Interviewer: The target is triose-phosphate isomerase from Enterobacteriaceae.

Target sequence: MTPIWLGTSWKMNKPLSQAMAWCETLAARMPEGCHPAIQPFVIPPFTAIQPVSHFLQTHQLPLLTGAQNMHEADQGAWTGEISAAMLAETGATLVELGHSERRAAFNESDAAINRKVHSDLGHGLR

Starting minibinder: MLKIVDIELVDNDDDDGDSFSLRFKYEDEDGEIKEKEIKLNKSDYELLKQYFKDKDVILIYDDN

Here is the predicted structure of the unmutated complex.
Amino acid sequence: MTPIWLGTSWKMNKPLSQAMAWCETLAARMPEGCHPAIQPFVIPPFTAIQPVSHFLQTHQLPLLTGAQNMHEADQGAWTGEISAAMLAETGATLVELGHSERRAAFNESDAAINRKVHSDLGHGLR
Amino acid sequence: MLKIVDIELVDNDDDDGDSFSLRFKYEDEDGEIKEKEIKLNKSDYELLKQYFKDKDVILIYDDN
């Protein structure tokens, strides 16, 4: 089995209203689901992760939602950082970490993330 | 681990909406460039078009 993971990272783009507009456009264009060899995903900024994840779930769209970053500690005085436990409750199952990392794991009840998403220097590959 | 070299969304002929493919090139563990093509239905094509509008397309492939 050779699944293809295919998605996009928004980086520092899309305030919430634009994130939801993106989701509405996607829902209008995907009446049949996705090719079985392709696992689609989207990686919004932190502010949109939960709303996008909720939209995809309630509209039964096959995309996974990911985070653009994650701190390694579970908690602590890391002002401004976001932990895996915080992300898991948003519905995120993926984390985009630097271009050399290939795997992240979350806790399991299929909120578990079994892949890291690599970004490349020129955008959009790996 | 496979390194993606190129990703292309292909309309296979001039007819509107008839035939679509995802085509990509990757470097295998021996350093050889390989190519894979997946036939797409319209829903898959529209999803990928939306991704390409953002210009930040991420593909991960493992050919095990």

All structures and outcomes here are computed predictions, untested by experiment. Do the binder changes I38→Y and Q50→N weaken or strengthen binding?

Designer: They greatly weaken predicted binding. Binder I38 originally rests against target I4 and H35, while Q50 lies along target W22, T25 and L26 and hydrogen-bonds to the W22 backbone. The variant cannot be placed reliably, so neither change can be singled out. The starting design remains the incumbent.

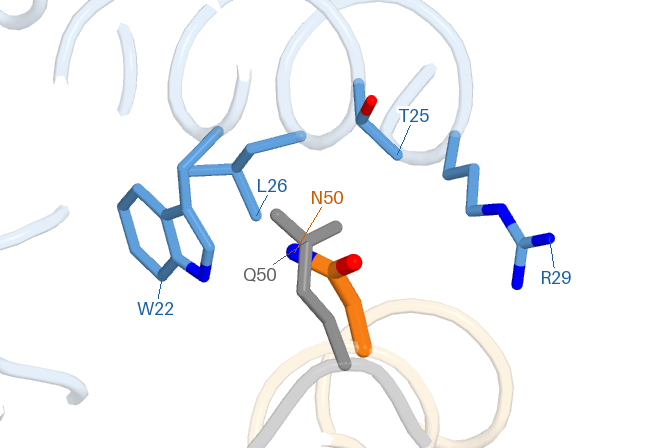
Binder Q50→N beside target W22, T25, L26 and R29, with the old side chain gray, the new one orange and target residues blue. These views use one predicted model apiece and draw its polar contacts as dashes; the description keeps to bonds found in a majority of the models.

Interviewer: How do K53→M and I60→G alter the interaction?

Designer: The modelled interaction is diminished. M53 removes a positive charge near target R29 and only grazes target L6. G60 keeps the backbone hydrogen bond to target W5 but has no side chain to lay against it, and the binder moves. Lost packing may outweigh any relief of repulsion.

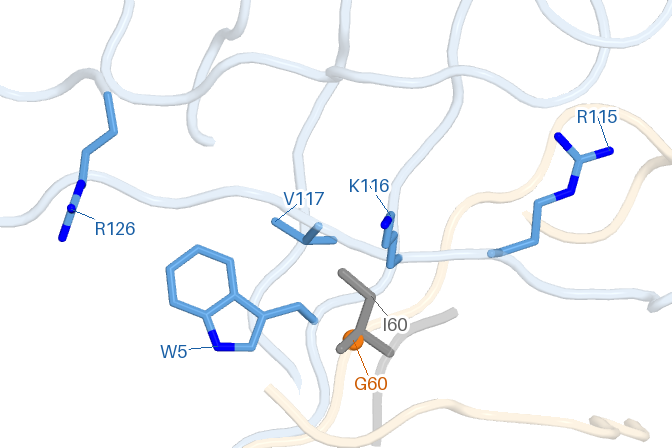
Binder I60→G with target W5, K116 and V117.

Interviewer: Is binding lower or higher after L59→Y and D63→H?

Designer: Much lower, by prediction. Binder L59 sits on a strand against target I4 and L6, whereas loop residue D63 merely brushes target T2. Tyrosine may be too bulky at 59, but there is no dependable bound structure to check.

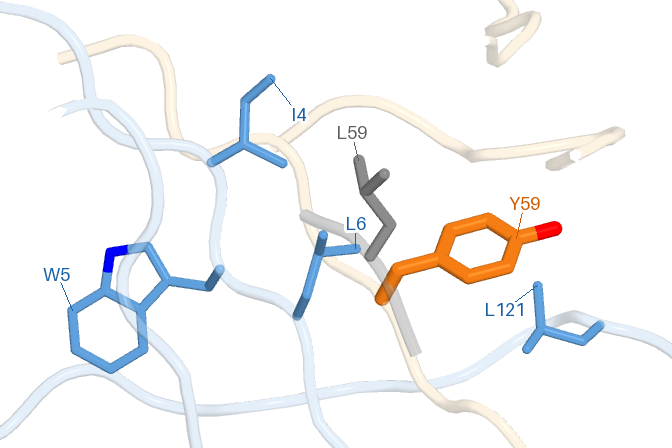
Binder L59→Y with target I4, W5 and L6.

Interviewer: What do D44→M and Q50→M do to the bound state?

Designer: It is predicted to be stabilised, and this becomes the incumbent. Both positions lie on the binder's helix, and both give up a hydrogen bond to the target backbone. D44 contacts target H35, while M44 also reaches target M30 and I38. M50 keeps glutamine's neighbours, target W22, T25 and L26. Flexible, nonpolar methionine plausibly suits these largely hydrophobic patches, though the two contributions cannot be separated. Elsewhere, binder N41 gains a hydrogen bond to the target C34 backbone, and binder D56 loses its salt bridge with target K11.

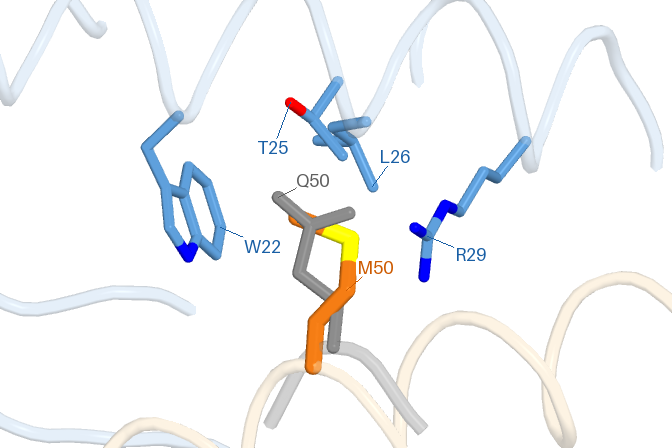
Binder Q50→M with target W22, T25, L26 and R29.

Interviewer: With both methionines carried forward, do I38→L and I58→P weaken or strengthen binding?

Designer: They sharply weaken it in the model. Binder L38 still meets target I4. Strand residue I58, however, pairs its backbone with target G7 and also contacts target T8, S9, F41 and V117, and proline loses nearly all of that. Lacking an amide hydrogen, it pairs poorly in a strand. The binder slips, and its L59 bonds to G7 instead.

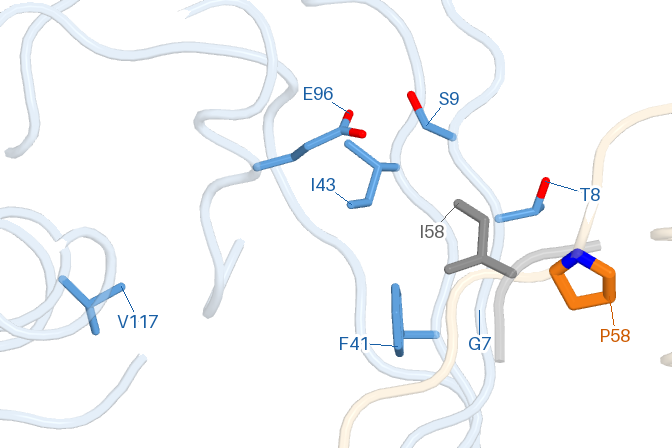
Binder I58→P with target G7, T8, S9 and F41.

Interviewer: How does I58→P alter the interaction when paired with I60→Y?

Designer: The predicted interaction is greatly diminished. Binder Y60 keeps the backbone bond to target W5 but trades packing against W5 and V117 for target F41. P58 again loses the bond to target G7, which makes proline the likelier cause.

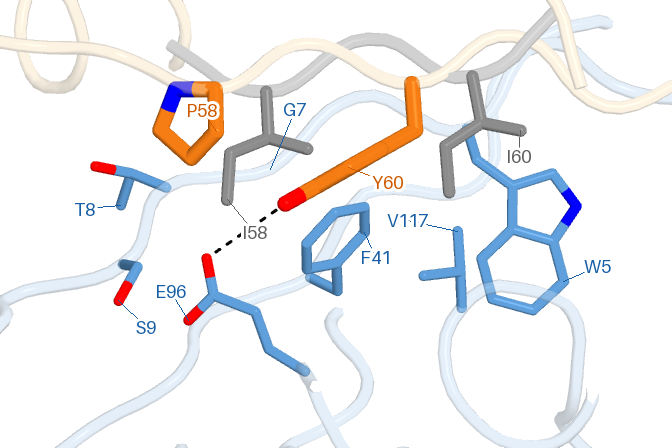
Binder I58→P and I60→Y with target W5, G7, F41 and V117.

Interviewer: Is binding lower or higher after K53→E and L59→F?

Designer: Lower, as computed. Binder K53 has no consistent partner in the incumbent, and E53 only skims target R29, forming no salt bridge. F59 meets target I4 and L6 just as leucine does. Binder N41 loses its bond to target C34 while other contacts appear, so the cause is unclear.

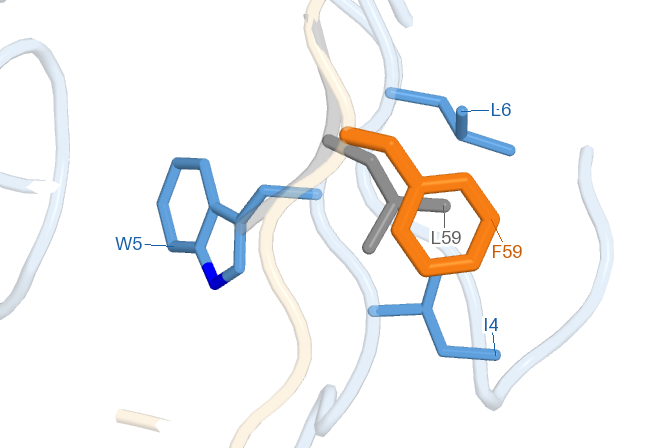
Binder L59→F with target I4, W5 and L6.

Interviewer: How would you characterise the bound state after I38→D and L47→G?

Designer: Severely destabilised in the prediction, with no trustworthy placement. In the incumbent, binder I38 covers target I4, and L47 nestles among target M30, P40 and L63. Aspartate brings charge to a nonpolar contact, while glycine removes a side chain and tends to loosen helices. Either could be responsible.

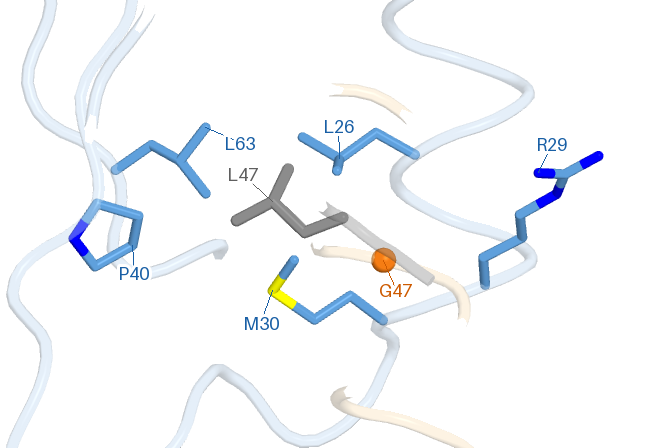
Binder L47→G with target M30, P40 and L63.

Interviewer: Do I58→P and N64→Q weaken or strengthen binding?

Designer: They weaken expected binding greatly. The binder's terminal residue goes from no regular contact to a faint one with target T2. P58 loses the pairing with target G7, which passes to binder L59, and binder D56 loses its backbone bond to target T8. The strand appears to slide out of register.

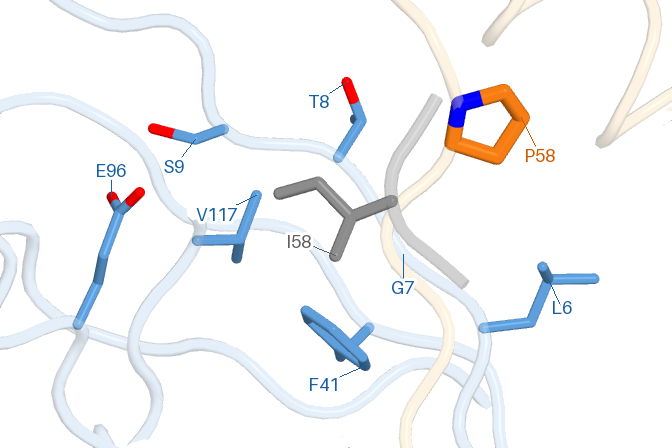
Binder I58→P with target L6, G7, T8 and S9.

Interviewer: What happens to the interaction with K55→R and Y61→L?

Designer: It is strongly diminished in the model. Neither side chain at binder loop position 55 engages the target consistently. Y61 lies against target P3 and I4, and leucine retains only I4. The ring's broad surface may matter, though that small difference hardly explains so large a drop.

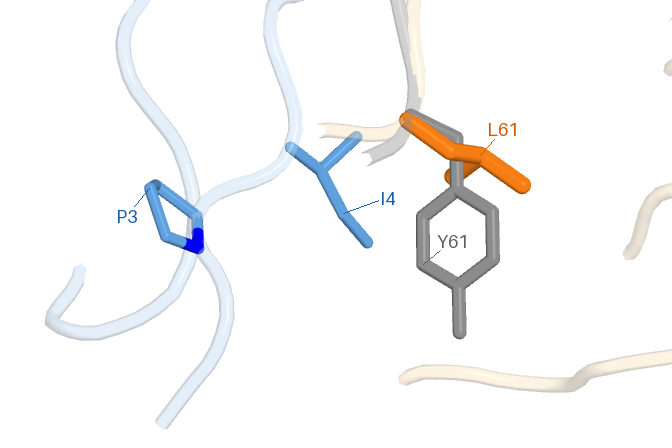
Binder Y61→L with target P3 and I4.

Interviewer: Is binding lower or higher with M50→H and V57→F?

Designer: Predicted binding is far lower. Binder H50 keeps methionine's contacts with target W22, T25 and L26 and adds hydrogen bonding to W22. F57 presses on target L6, which valine only brushes. Binder N41 does lose its bond to target C34, and I58 its packing against target G7, but the contacts give no clear explanation. Added hydrogen bonds do not guarantee a better design.

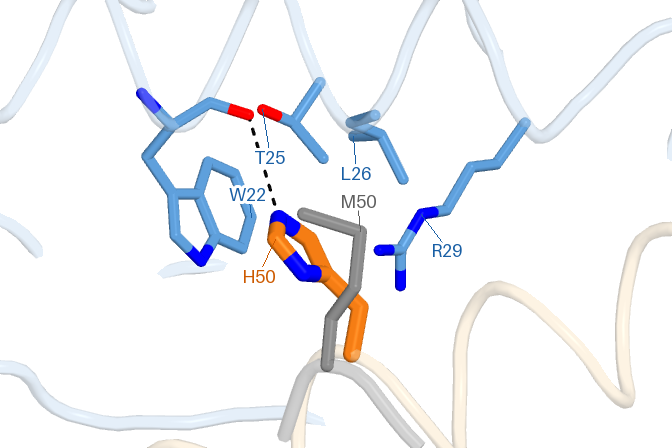
Binder M50→H with target W22, T25 and L26.

Interviewer: How do L22→R and V57→I affect the bound state?

Designer: The computed bound state is heavily destabilised. Binder I57, like valine, touches the target only lightly. Strand residue L22 grazes target I4 and L6, and arginine loses even that, while binder F24 leaves I4 and L59 leaves L6. A charge at 22 may disturb this hydrophobic cluster.

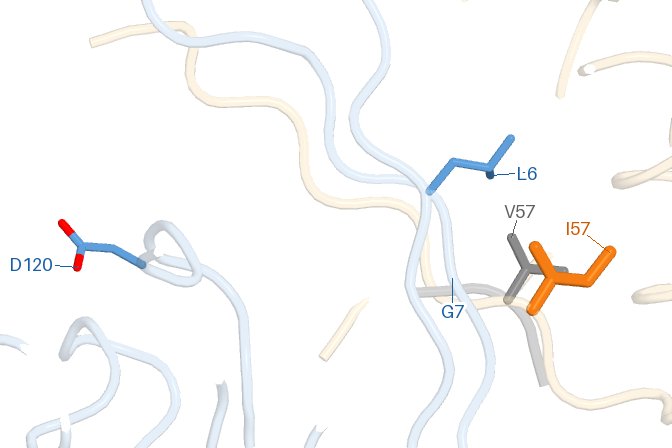
Binder V57→I with target L6, G7 and D120.

Interviewer: Do L59→N and I60→L weaken or strengthen binding?

Designer: They are predicted to weaken it greatly. Binder N59 gives up leucine's close fit against target I4 and L6. L60 loses both the backbone bond to target W5 and the packing against W5 and V117, and the binder repositions. Asparagine is polar, and leucine favors strands less than isoleucine, so both may loosen this edge.

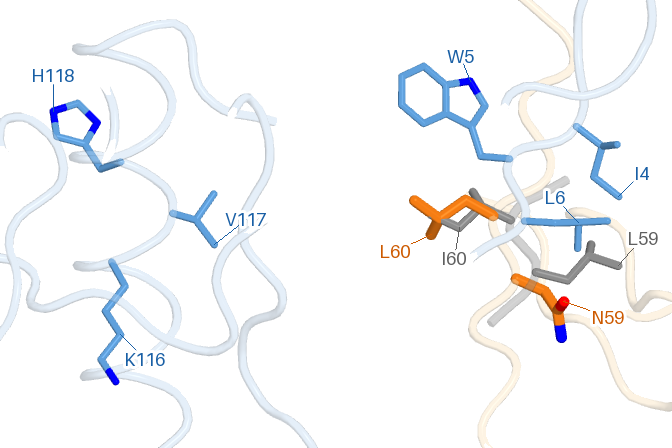
Binder L59→N and I60→L with target I4, W5, L6 and V117.

Interviewer: How do I38→V and L59→E alter the interaction?

Designer: The modelled interaction is much diminished. Binder V38 retains target I4 and adds the target's own I38. E59 leaves target I4 and L6, pairs with the target G7 backbone, and ends up near target E96 as the binder shifts. Exchanging a hydrophobic contact for a neighbour of like charge is probably costly.

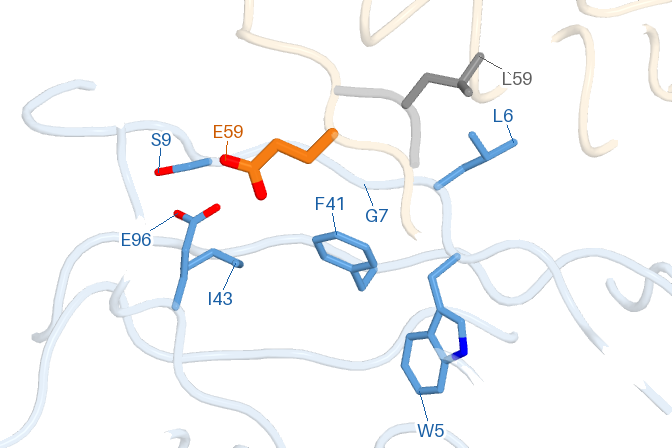
Binder L59→E with target L6, G7 and E96.

Interviewer: Is binding lower or higher after L48→M and Y51→Q?

Designer: Far lower, by prediction. On the binder's helix, M48 keeps target L6 and adds target I38. Y51 spans target L6, G7 and T8 and hydrogen-bonds to the backbones of target L6 and F41. Glutamine keeps only the G7 contact and the F41 bond, suggesting that a polar tip cannot replace the ring.

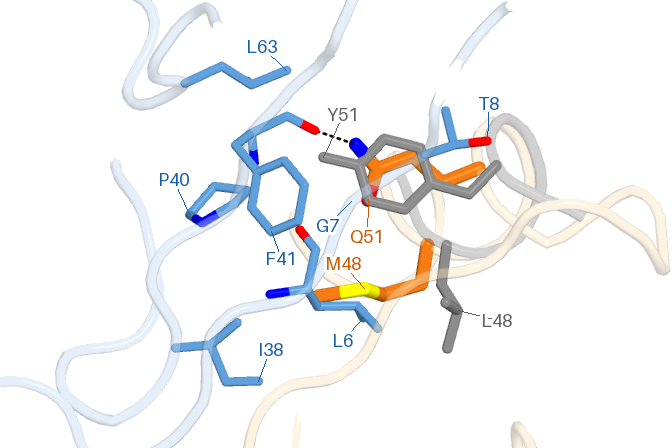
Binder L48→M and Y51→Q with target L6, G7, T8, I38 and F41.

Interviewer: What is the impact of F24→V and L40→W on the bound state?

Designer: It is predicted to be greatly destabilised, and no reliable arrangement emerges. Binder F24 normally covers target I4, and loop residue L40 sits lightly by target H35 and I38. Valine might leave a gap, or tryptophan might crowd the loop.

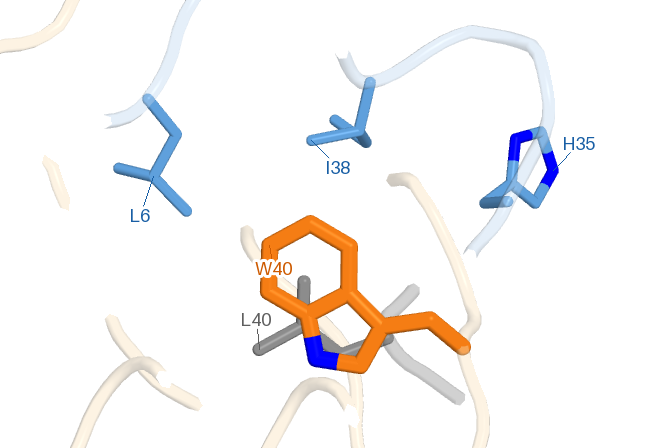
Binder L40→W with target L6, H35 and I38.

Interviewer: Do I58→K and L59→V weaken or strengthen binding?

Designer: They strengthen predicted binding, and both join the incumbent. Binder K58 keeps the backbone bond to target G7 and still lies along G7 and S9. It gives up target T8, F41 and V117 but forms a salt bridge with target E96. V59 touches target I4 and L6 more lightly than leucine, though its branched shape suits a strand. The new charge pair is a plausible reason, but neither change appears alone.

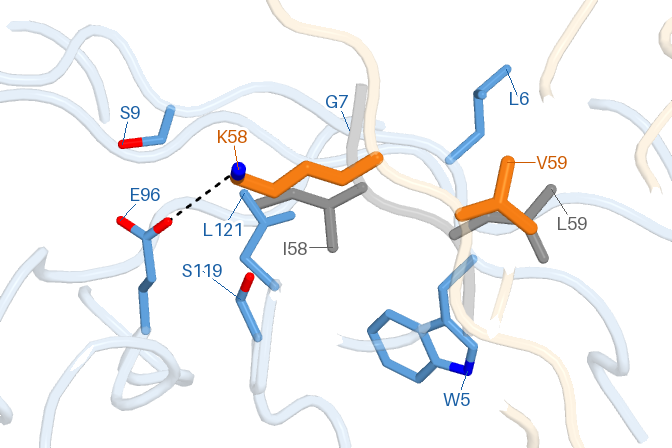
Binder I58→K and L59→V with target L6, G7, S9 and E96.

Interviewer: From that incumbent, how do F24→W and K58→P alter the interaction?

Designer: It is greatly diminished in the prediction. Binder W24 keeps phenylalanine's contact with target I4. P58 forfeits both the salt bridge to target E96 and the backbone bond to target G7, which passes to binder V59 as the binder moves. The incumbent stands.

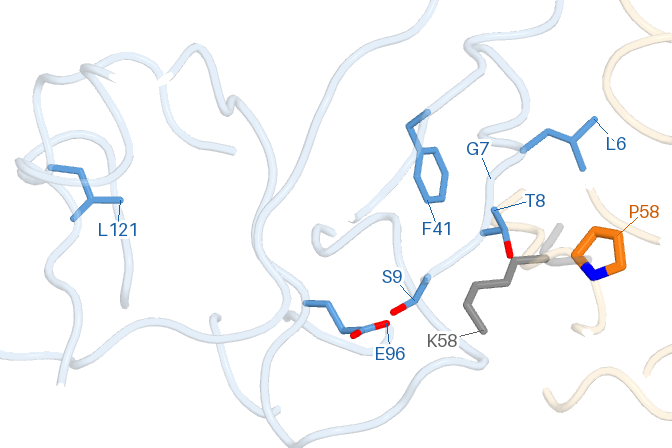
Binder K58→P with target L6, G7, S9 and E96.

Interviewer: Which design is best overall?

Designer: The one carrying D44→M, Q50→M, I58→K and L59→V. It is predicted to bind far better than the start, with a confidently modelled interface.

Its sequence: MLKIVDIELVDNDDDDGDSFSLRFKYEDEDGEIKEKEIKLNKSMYELLKMYFKDKDVKVIYDDN

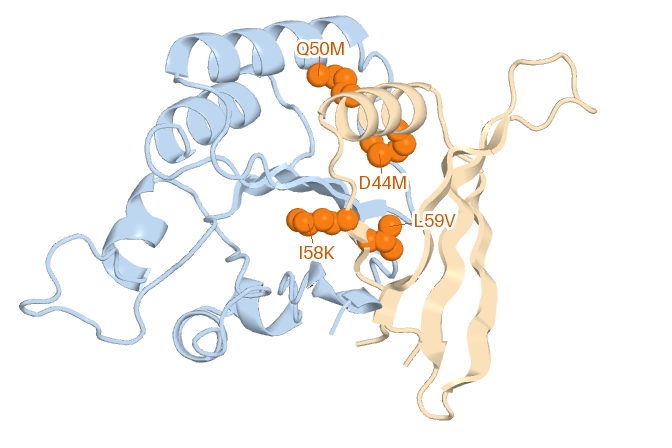
The whole final complex, with the target pale blue, the binder pale orange and side chains that differ from the start as orange spheres.

Interviewer: What does this target want from a binder?

Designer: The predictions favor a binder strand paired with the target's, with position 58 bonded to target G7 and position 60 to target W5. They favor lysine at 58, within reach of target E96, together with valine at 59 and isoleucine at 60. Binder F24, I38 and Y61 supply nonpolar cover for target I4.

On the binder's helix, they favor methionines at 44 and 50, facing the patches around target H35 and W22 respectively, leucines at 47 and 48, and tyrosine at 51 for both its ring and its hydrogen bonds. Binder D54 and D56 pair with target K14 and K11 in the best design, although no step varies them.

The clearest thing to avoid is proline at 58, which fares far worse with every partner change. Designs with aromatic, polar or acidic residues at 59 also lose, as do those that put charge at 22 or 38 or strip the side chain from 47 or 60. Because the changes all come in pairs, each preference at a single position remains an inference.